Interviewer: The target is a DUF4351 domain-containing protein from a Polyangiaceae bacterium: MNTQEIMDRFQREAELRGERRGELRGELRGELRGRRNTILHLLRRKFGELPPNIAARIQAANADMLEKLEDKLLFASSLDEVFAP

The starting antibody Fv is: VH: QVQLQESGPGLVKPSQTLSLTCTVSGYSDLDWDPINWIRQHPGKGLEWIGYIVNEEVTSYNPSLKSRVTISRDTSKNQFSLKLSSVTAADTAVYYCARSDVSTMYWGQGTLVTVSS VL: DVVMTQSPLSLPVTLGQPASISCRSSQSLQLSNGETYLEWFQQRPGQSPRLLIYGVSNRYSGVPDRFSGSGSGTDFTLKISRVEAEDVGVYYCYQTSRNPETFGQGTKLEIK

Modelled complex:
């Protein structure tokens, strides 16, 4: 099960019970934040300085976007290729 | 095709809060392109106000940061601009714009006049 | 803040003649990744701005080849090889290399 599937499941369960909604949302944000920071670090190592609006896109990426970025990171030769469909 | 449309009151009184909505069609649930607000007033040309990416990441022009909030309606593809404590200097055409890596899509703009 | 300074601010041109617009930034727009995030927009009378050039010299899809961009570091130029009547409007340079994102003052192109 990939990270997106895990987060979708957790979010739905939190909404149904109410009592753990805040705690589960915090756990999902923690997982996303960790992956975002890793991707930012790797992109900066591979490509150097990122323009602020590119960094913002990574900082806001959901699990589906992060998976696409991870898939492209190994073979992209430019930042444009990283964000290409 | 991506389309953006600004809406909101065309007249705002000084000291009040200017509030605009940008409705984006064709914007997918992937939601990682910045949605910008940009304004145009006759004496200064175009001025970037800020952007939002998703619900969590915003960036604001420092000259406006104390007065501006950009937010997203989580149930809709709608984005809002709030600018508090307006004066006549805030009279402008307000645009929303979606940034892509190699392009930018602009709304048609909406004029907001700040007048007593 | 990066200040973008355009010159001239008003540019009357004879139909069919070339036009050149300068944009200077107060600091280098080239990042350590080797890229430069400088764009040119055209705003025709009564219309929203539209993208002409991105990444200094890349013509956006559908933009006529009479438009070209060049430059590096702090100095950038938009050229129109043969001005046509439809080119009337205001031209802006715009940078996203640094926060805040900033525009030049605009250059009003008119047919004289």
């Amino acid at each position: 099960m990939n990270t997106q599937e895990i987060m979708d499941r957790f979010q739905r369960e939190a909404e149904l019970r109410g009592e753990r909604r805040g705690e589960l949302r915090g756990e999902l944000r923690g997982e996303l934040r960790g992956r975002r920071n890793t991707i930012l670090h790797l992109l900066r190592r591979k490509f150097g300085e990122l323009p602020p609006n590119i960094a913002a896109r990574i900082q806001a990426a959901n699990a589906d976007m992060l998976e696409k970025l991870e898939d492209k990171l190994l073979f992209a030769s430019s930042l444009d290729e990283v964000f290409a469909p | 095709q991506v389309q953006l449309q600004e809406s909101g009151p065309g007249l705002v009184k000084p000291s009040q809060t200017l509030s605009l909505t940008c409705t984006v069609s064709g914007y997918s649930d992937l939601d990682w392109d910045p949605i910008n607000w940009i304004r145009q007033h006759p004496g200064k040309g175009l001025e970037w106000i800020g952007y939002i990416v998703n619900e969590e990441v915003t960036s604001y022009n420092p000259s406006l940061k104390s007065r501006v909030t950009i937010s997203r309606d989580t149930s809709k593809n709608q984005f809002s601009l709030k600018l508090s404590s307006v004066t006549a200097a805030d009279t402008a055409v307000y645009y929303c714009a979606r940034s892509d890596v190699s392009t930018m899509y602009w709304g048609q703009g909406t004029l907001v006049t700040v007048s007593s | 803040d990066v200040v973008m300074t355009q010159s001239p601010l008003s540019l009357p041109v004879t139909l069919g003649q070339p036009a050149s617009i300068s944009c200077r930034s107060s600091q280098s727009l080239q990042l350590s990744n080797g890229e430069t995030y400088l764009e040119w927009f055209q705003q025709r009378p009564g219309q929203s701005p539209r993208l002409l050039i991105y990444g200094v010299s890349n013509r956006y899809s559908g933009v006529p080849d009479r438009f070209s961009g060049s430059g590096s570091g702090t100095d950038f130029t938009l050229k129109i090889s043969r001005v046509e009547a439809e080119d009337v409007g205001v031209y802006y340079c715009y940078q996203t290399s640094r926060n805040p994102e900033t525009f030049g003052q605009g250059t009003k192109l008119e047919i004289k």

Where do they meet?

Designer: All structures and binding effects here are computed, not measured. Numbering is sequential along each chain, with no antibody scheme. The light chain covers the target's Glu49, Pro51 and Pro52, where a loop enters a helix. The heavy chain lies along that helix at Ala56 and Ala60 and reaches Met65, Leu69, Asp80 and Phe83. Heavy-chain Asp33 and Glu56 form salt bridges with target Arg57 and Arg29, respectively.

Interviewer: What does light-chain Ser32→Asn do?

Designer: This CDR-L1 serine hydrogen-bonds with target Glu49. The variant ranks about the same, so the starting design remains the current lead. Asparagine keeps those bonds and rests against Glu49. The heavy chain gains contacts with target Asn62 and Asp64 but loses its Arg29 salt bridge, so the changes may cancel.

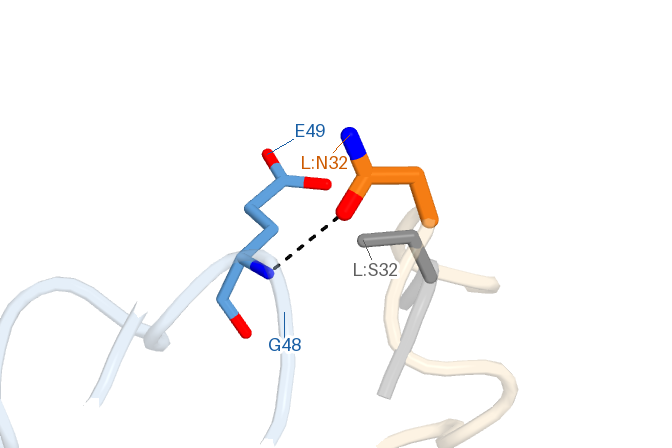
Light-chain Ser32→Asn beside target Gly48 and Glu49, with the old side chain gray, the new one orange and target residues blue. In every panel, a dashed line is a polar contact in that particular model; the text goes by what most predictions agree on, which may be fewer bonds.

Interviewer: And light-chain Thr96→Ile?

Designer: The threonine, in CDR-L3, only grazes target Pro51, Pro52 and Asn53. Predicted affinity is lower, and threonine stays. No reliable pose emerges, though a larger, nonpolar side chain may sit poorly near Asn53.

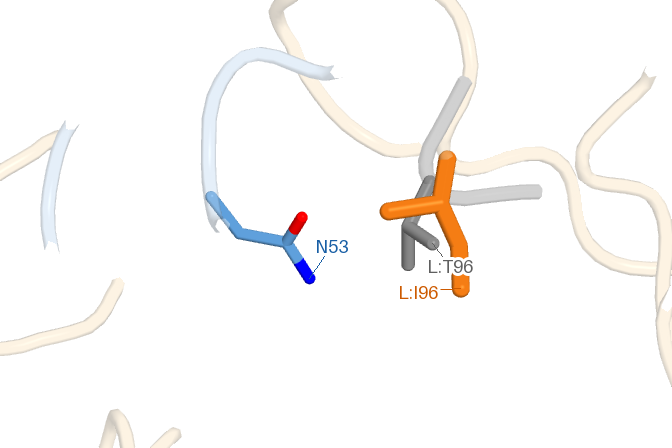
Light-chain Thr96→Ile near target Asn53.

Interviewer: What about light-chain Arg98→Lys?

Designer: This CDR-L3 arginine forms a salt bridge with target Glu49. Computed binding is essentially unchanged, and the replacement is not kept. Lysine merely brushes Glu49 and Pro52, while heavy-chain Asp29 gains a backbone hydrogen bond to target Asn62. The salt bridge seems dispensable, or its loss is offset.

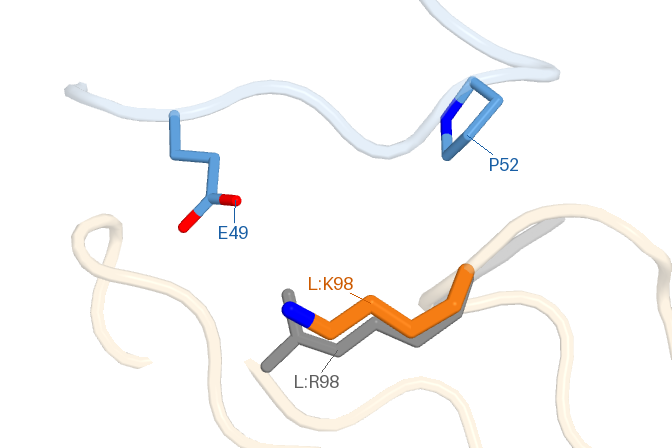
Light-chain Arg98→Lys with target Glu49 and Pro52.

Interviewer: How does light-chain Ser97→Pro fare?

Designer: The serine, also in CDR-L3, makes slight contact with target Pro51 and Pro52. The variant ranks far worse and is dropped. Its placement is uncertain, but proline restricts the backbone and removes an amide hydrogen, which could distort the loop.

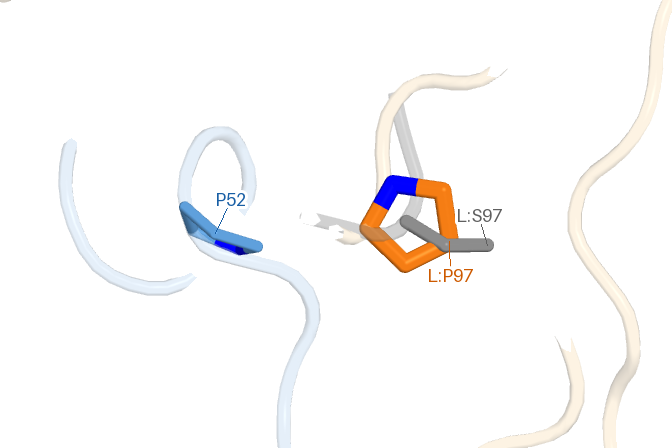
Light-chain Ser97→Pro near target Pro52.

Interviewer: What happens with light-chain Leu31→Asp?

Designer: This CDR-L1 leucine lies against target Glu49 and Pro51. Computed binding goes down sharply, so leucine stays. There is no dependable pose to inspect. Aspartate probably sacrifices nonpolar contact with the proline, and its charge may also repel Glu49.

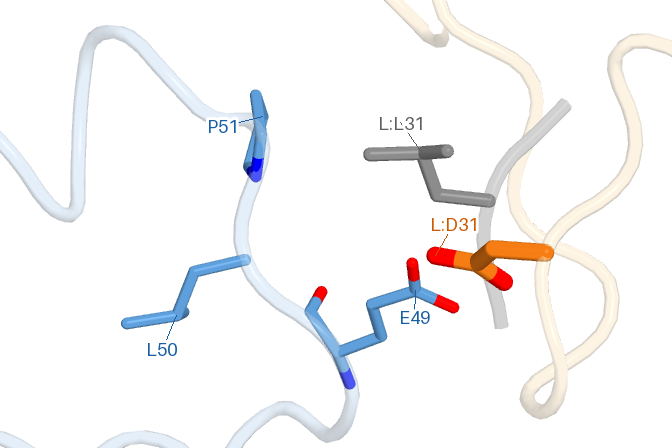
Light-chain Leu31→Asp beside target Glu49, Leu50 and Pro51.

Interviewer: And light-chain Leu31→Phe together with light-chain Ser97→Asn?

Designer: The leucine contacts target Glu49 and Pro51, and the serine skims Pro51 and Pro52. The pair is predicted to impair binding greatly, and neither is kept. The antibody cannot be placed with confidence. Both side chains grow, so crowding is plausible, but this variant cannot separate their effects.

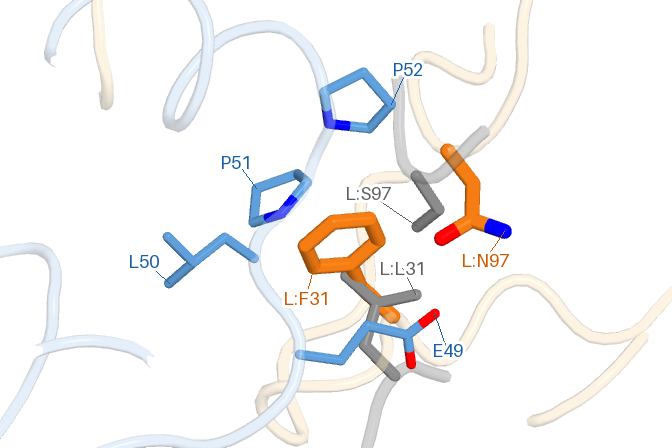
Light-chain Leu31→Phe and Ser97→Asn, laid onto the earlier design's pose, with target Glu49, Leu50, Pro51 and Pro52.

Interviewer: What about light-chain Leu31→Trp alone?

Designer: Again the leucine's contact with target Glu49 and Pro51 is at stake. Predicted affinity is much lower, and the current lead stands. Without a trustworthy pose, I can only infer that the broad ring fits poorly where leucine sits.

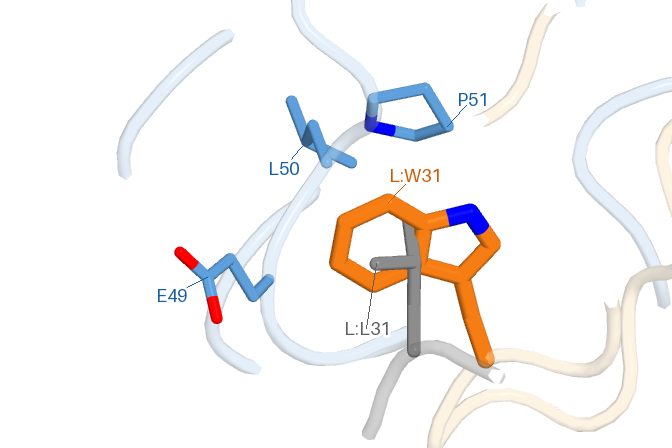
Light-chain Leu31→Trp beside target Glu49, Leu50 and Pro51.

Interviewer: What does light-chain Tyr37→Ile do?

Designer: This CDR-L1 tyrosine rests on target Pro51. The modelled interface deteriorates severely, so tyrosine is retained. The new contacts are unclear. Aromatic rings often stack well on proline, and isoleucine may lack the necessary reach and flat face.

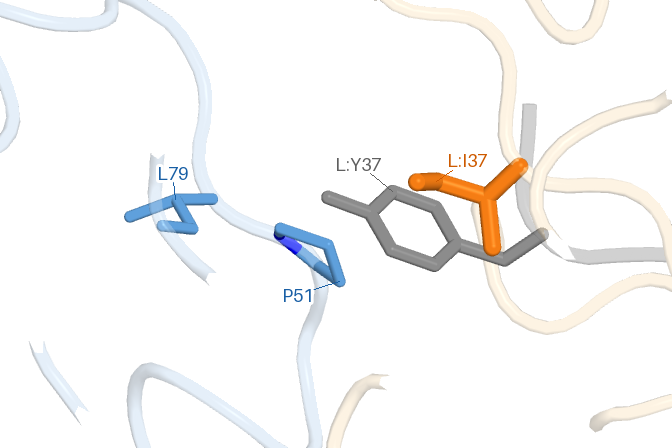
Light-chain Tyr37→Ile with target Pro51 and Leu79.

Interviewer: How about heavy-chain Trp32→Phe with heavy-chain Val57→Lys?

Designer: The CDR-H1 tryptophan covers target Met65, Leu69 and Phe83, and the CDR-H2 valine meets Ala56, Gln59 and Ala60. Predicted affinity is about level, and the pair is not adopted. Phenylalanine touches target Asn62 and Met65, and lysine only Ala56. Heavy-chain Ser102 gains a hydrogen bond to target Asp80, while the Arg29 salt bridge disappears. Both positions appear tolerant, although opposing effects could be hidden.

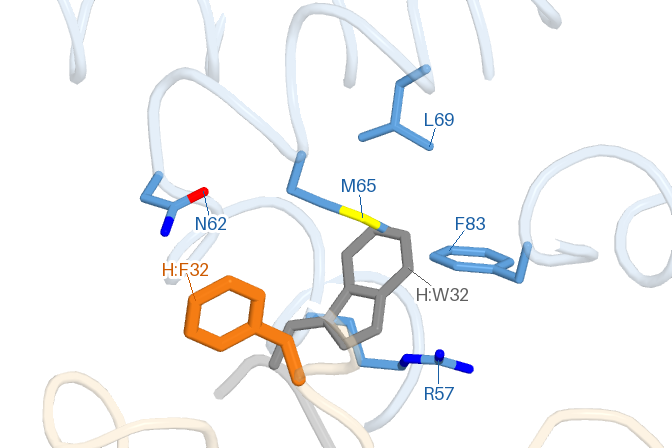
Heavy-chain Trp32→Phe among target Arg57, Asn62, Met65, Leu69 and Phe83.

Interviewer: And light-chain Leu31→Val?

Designer: This shortens the side chain lying on target Glu49 and Pro51. The variant ranks far worse and is set aside. No convincing pose is found. Valine is nonpolar too, so leucine's length and shape probably matter.

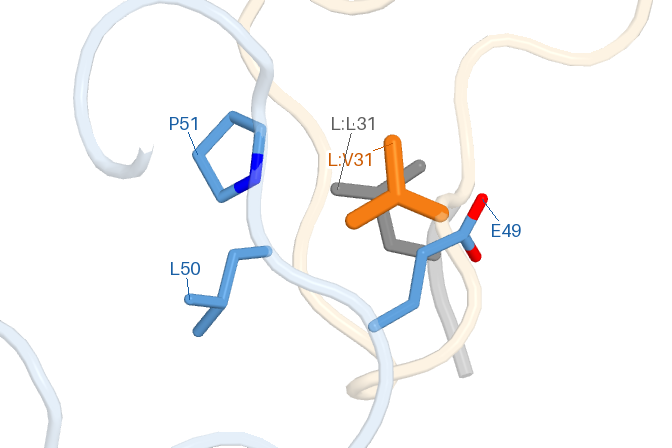
Light-chain Leu31→Val, laid onto the earlier design's pose, with target Glu49, Leu50 and Pro51.

Interviewer: What happens with light-chain Ser97→Ala?

Designer: That is the serine at the fringe of target Pro51 and Pro52. The variant ranks better and becomes the current lead. Alanine touches the prolines just as lightly, while heavy-chain Asn54 loses its hydrogen bond to the target's Ala60 backbone and the Arg29 salt bridge goes. These contacts do not explain the gain. A small nonpolar residue may simply suit the loop's shape.

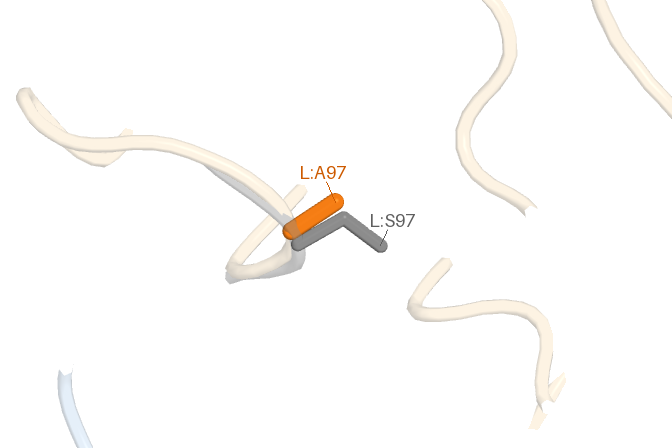
A close-up of light-chain Ser97→Ala.

Interviewer: How does heavy-chain Leu30→Asn fare?

Designer: This CDR-H1 leucine leans on target Asp64. Computed binding goes up, and the replacement joins light-chain Ala97 in the current lead. Asparagine hydrogen-bonds to target Asn62, and heavy-chain Asp100 gains a backbone hydrogen bond to target Arg57. An amide likely suits this polar patch better than a hydrocarbon does.

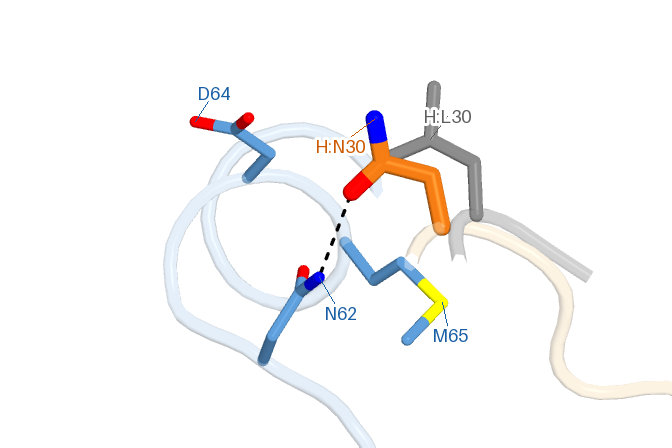
Heavy-chain Leu30→Asn with target Asn62, Asp64 and Met65.

Interviewer: What about light-chain Leu31→Tyr?

Designer: The leucine still sits against target Glu49 and Pro51. Predicted affinity is far lower than the current lead's, so leucine remains. The pose is unresolved, but with smaller and larger side chains both faring badly, a close steric fit seems likely.

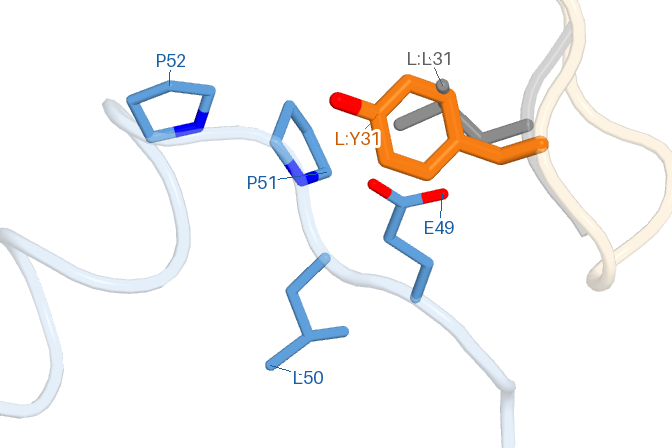
Light-chain Leu31→Tyr beside target Glu49, Leu50, Pro51 and Pro52.

Interviewer: And heavy-chain Ser99→Asn?

Designer: This CDR-H3 serine hydrogen-bonds through its backbone to target Arg57. Computed binding holds roughly steady, and serine stays. Asparagine preserves that bond, which needs no particular side chain. Light-chain Glu101 gains a hydrogen bond to target Asn53 while heavy-chain Asp100 loses its bond to Arg57, perhaps an even trade.

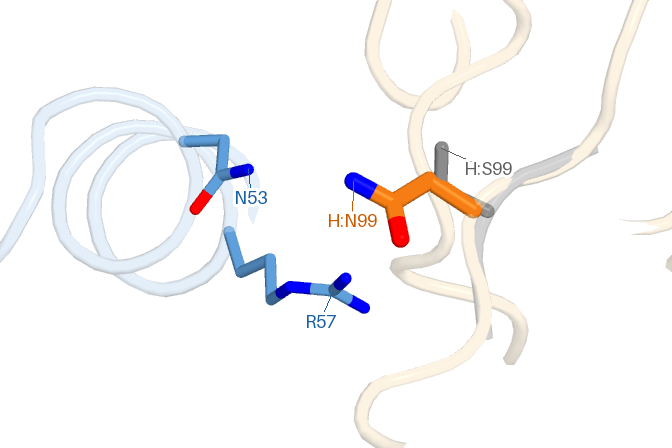
Heavy-chain Ser99→Asn with target Asn53 and Arg57.

Interviewer: What do heavy-chain Trp32→Leu and heavy-chain Ser102→Arg do together?

Designer: In the current lead, the tryptophan touches target Arg57, Met65, Leu69 and Phe83, while the CDR-H3 serine has no lasting partner on the target. The modelled interface improves, and both replacements are kept. Leucine settles against Arg57, Ala61 and Met65, and arginine lies along target Asp80, forming a salt bridge. Heavy-chain Asn30 also meets Met65, although heavy-chain Asp100 loses its bond to Arg57. Charge pairing and repacking could each help, but neither replacement is tested alone.

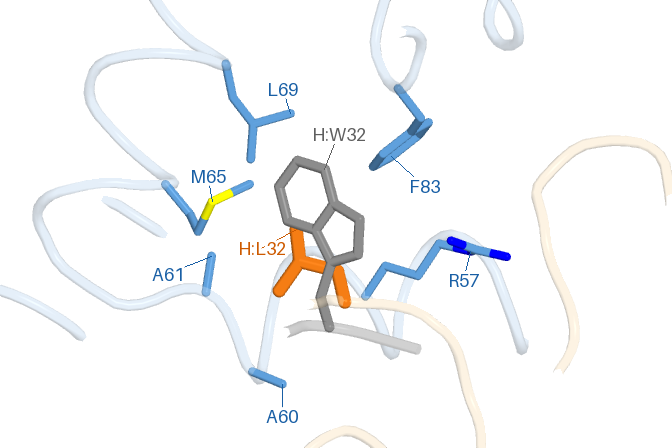
Heavy-chain Trp32→Leu among target Arg57, Ala60, Ala61, Met65, Leu69 and Phe83.

Interviewer: Which design ranks best overall?

Designer: The one combining light-chain Ser97→Ala with heavy-chain Leu30→Asn, Trp32→Leu and Ser102→Arg: VH: QVQLQESGPGLVKPSQTLSLTCTVSGYSDNDLDPINWIRQHPGKGLEWIGYIVNEEVTSYNPSLKSRVTISRDTSKNQFSLKLSSVTAADTAVYYCARSDVRTMYWGQGTLVTVSS VL: DVVMTQSPLSLPVTLGQPASISCRSSQSLQLSNGETYLEWFQQRPGQSPRLLIYGVSNRYSGVPDRFSGSGSGTDFTLKISRVEAEDVGVYYCYQTARNPETFGQGTKLEIK

It ranks far better than the start, and its interface is predicted with moderate confidence.

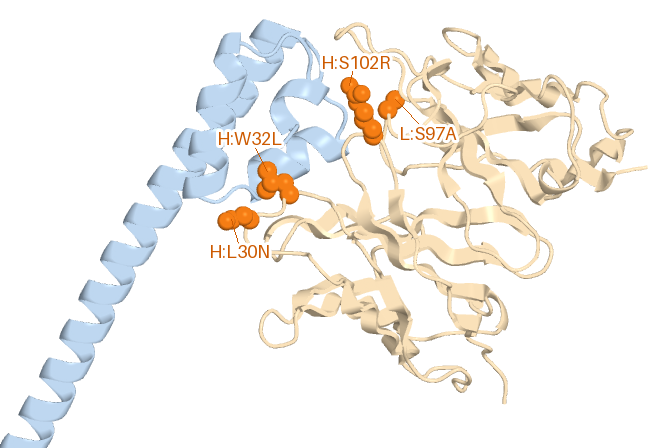
The whole final complex, with the target pale blue, the binder pale orange and side chains that differ from the start as orange spheres.

Interviewer: So what does this target want from a binder?

Designer: Around target Pro51, the predictions favor leucine at light-chain 31 and tyrosine at light-chain 37, with light-chain Ser32 and Asn33 bonding to the target's Glu49 backbone. Nearby, they prefer a small alanine at light-chain 97 and threonine over isoleucine at 96.

On the heavy chain, they favor a polar amide at 30, facing target Asn62, and leucine at 32 combined with a positive arginine at 102, facing target Asp80. Heavy-chain Asp33 pairs with target Arg57, heavy-chain Tyr51, Val53 and Val57 cover the helix around target Ala56, and heavy-chain Val101 meets target Phe83, though no variant isolates their contributions.

The predictions argue most strongly against acidic, shorter or aromatic side chains at light-chain 31, isoleucine at light-chain 37 and proline at light-chain 97.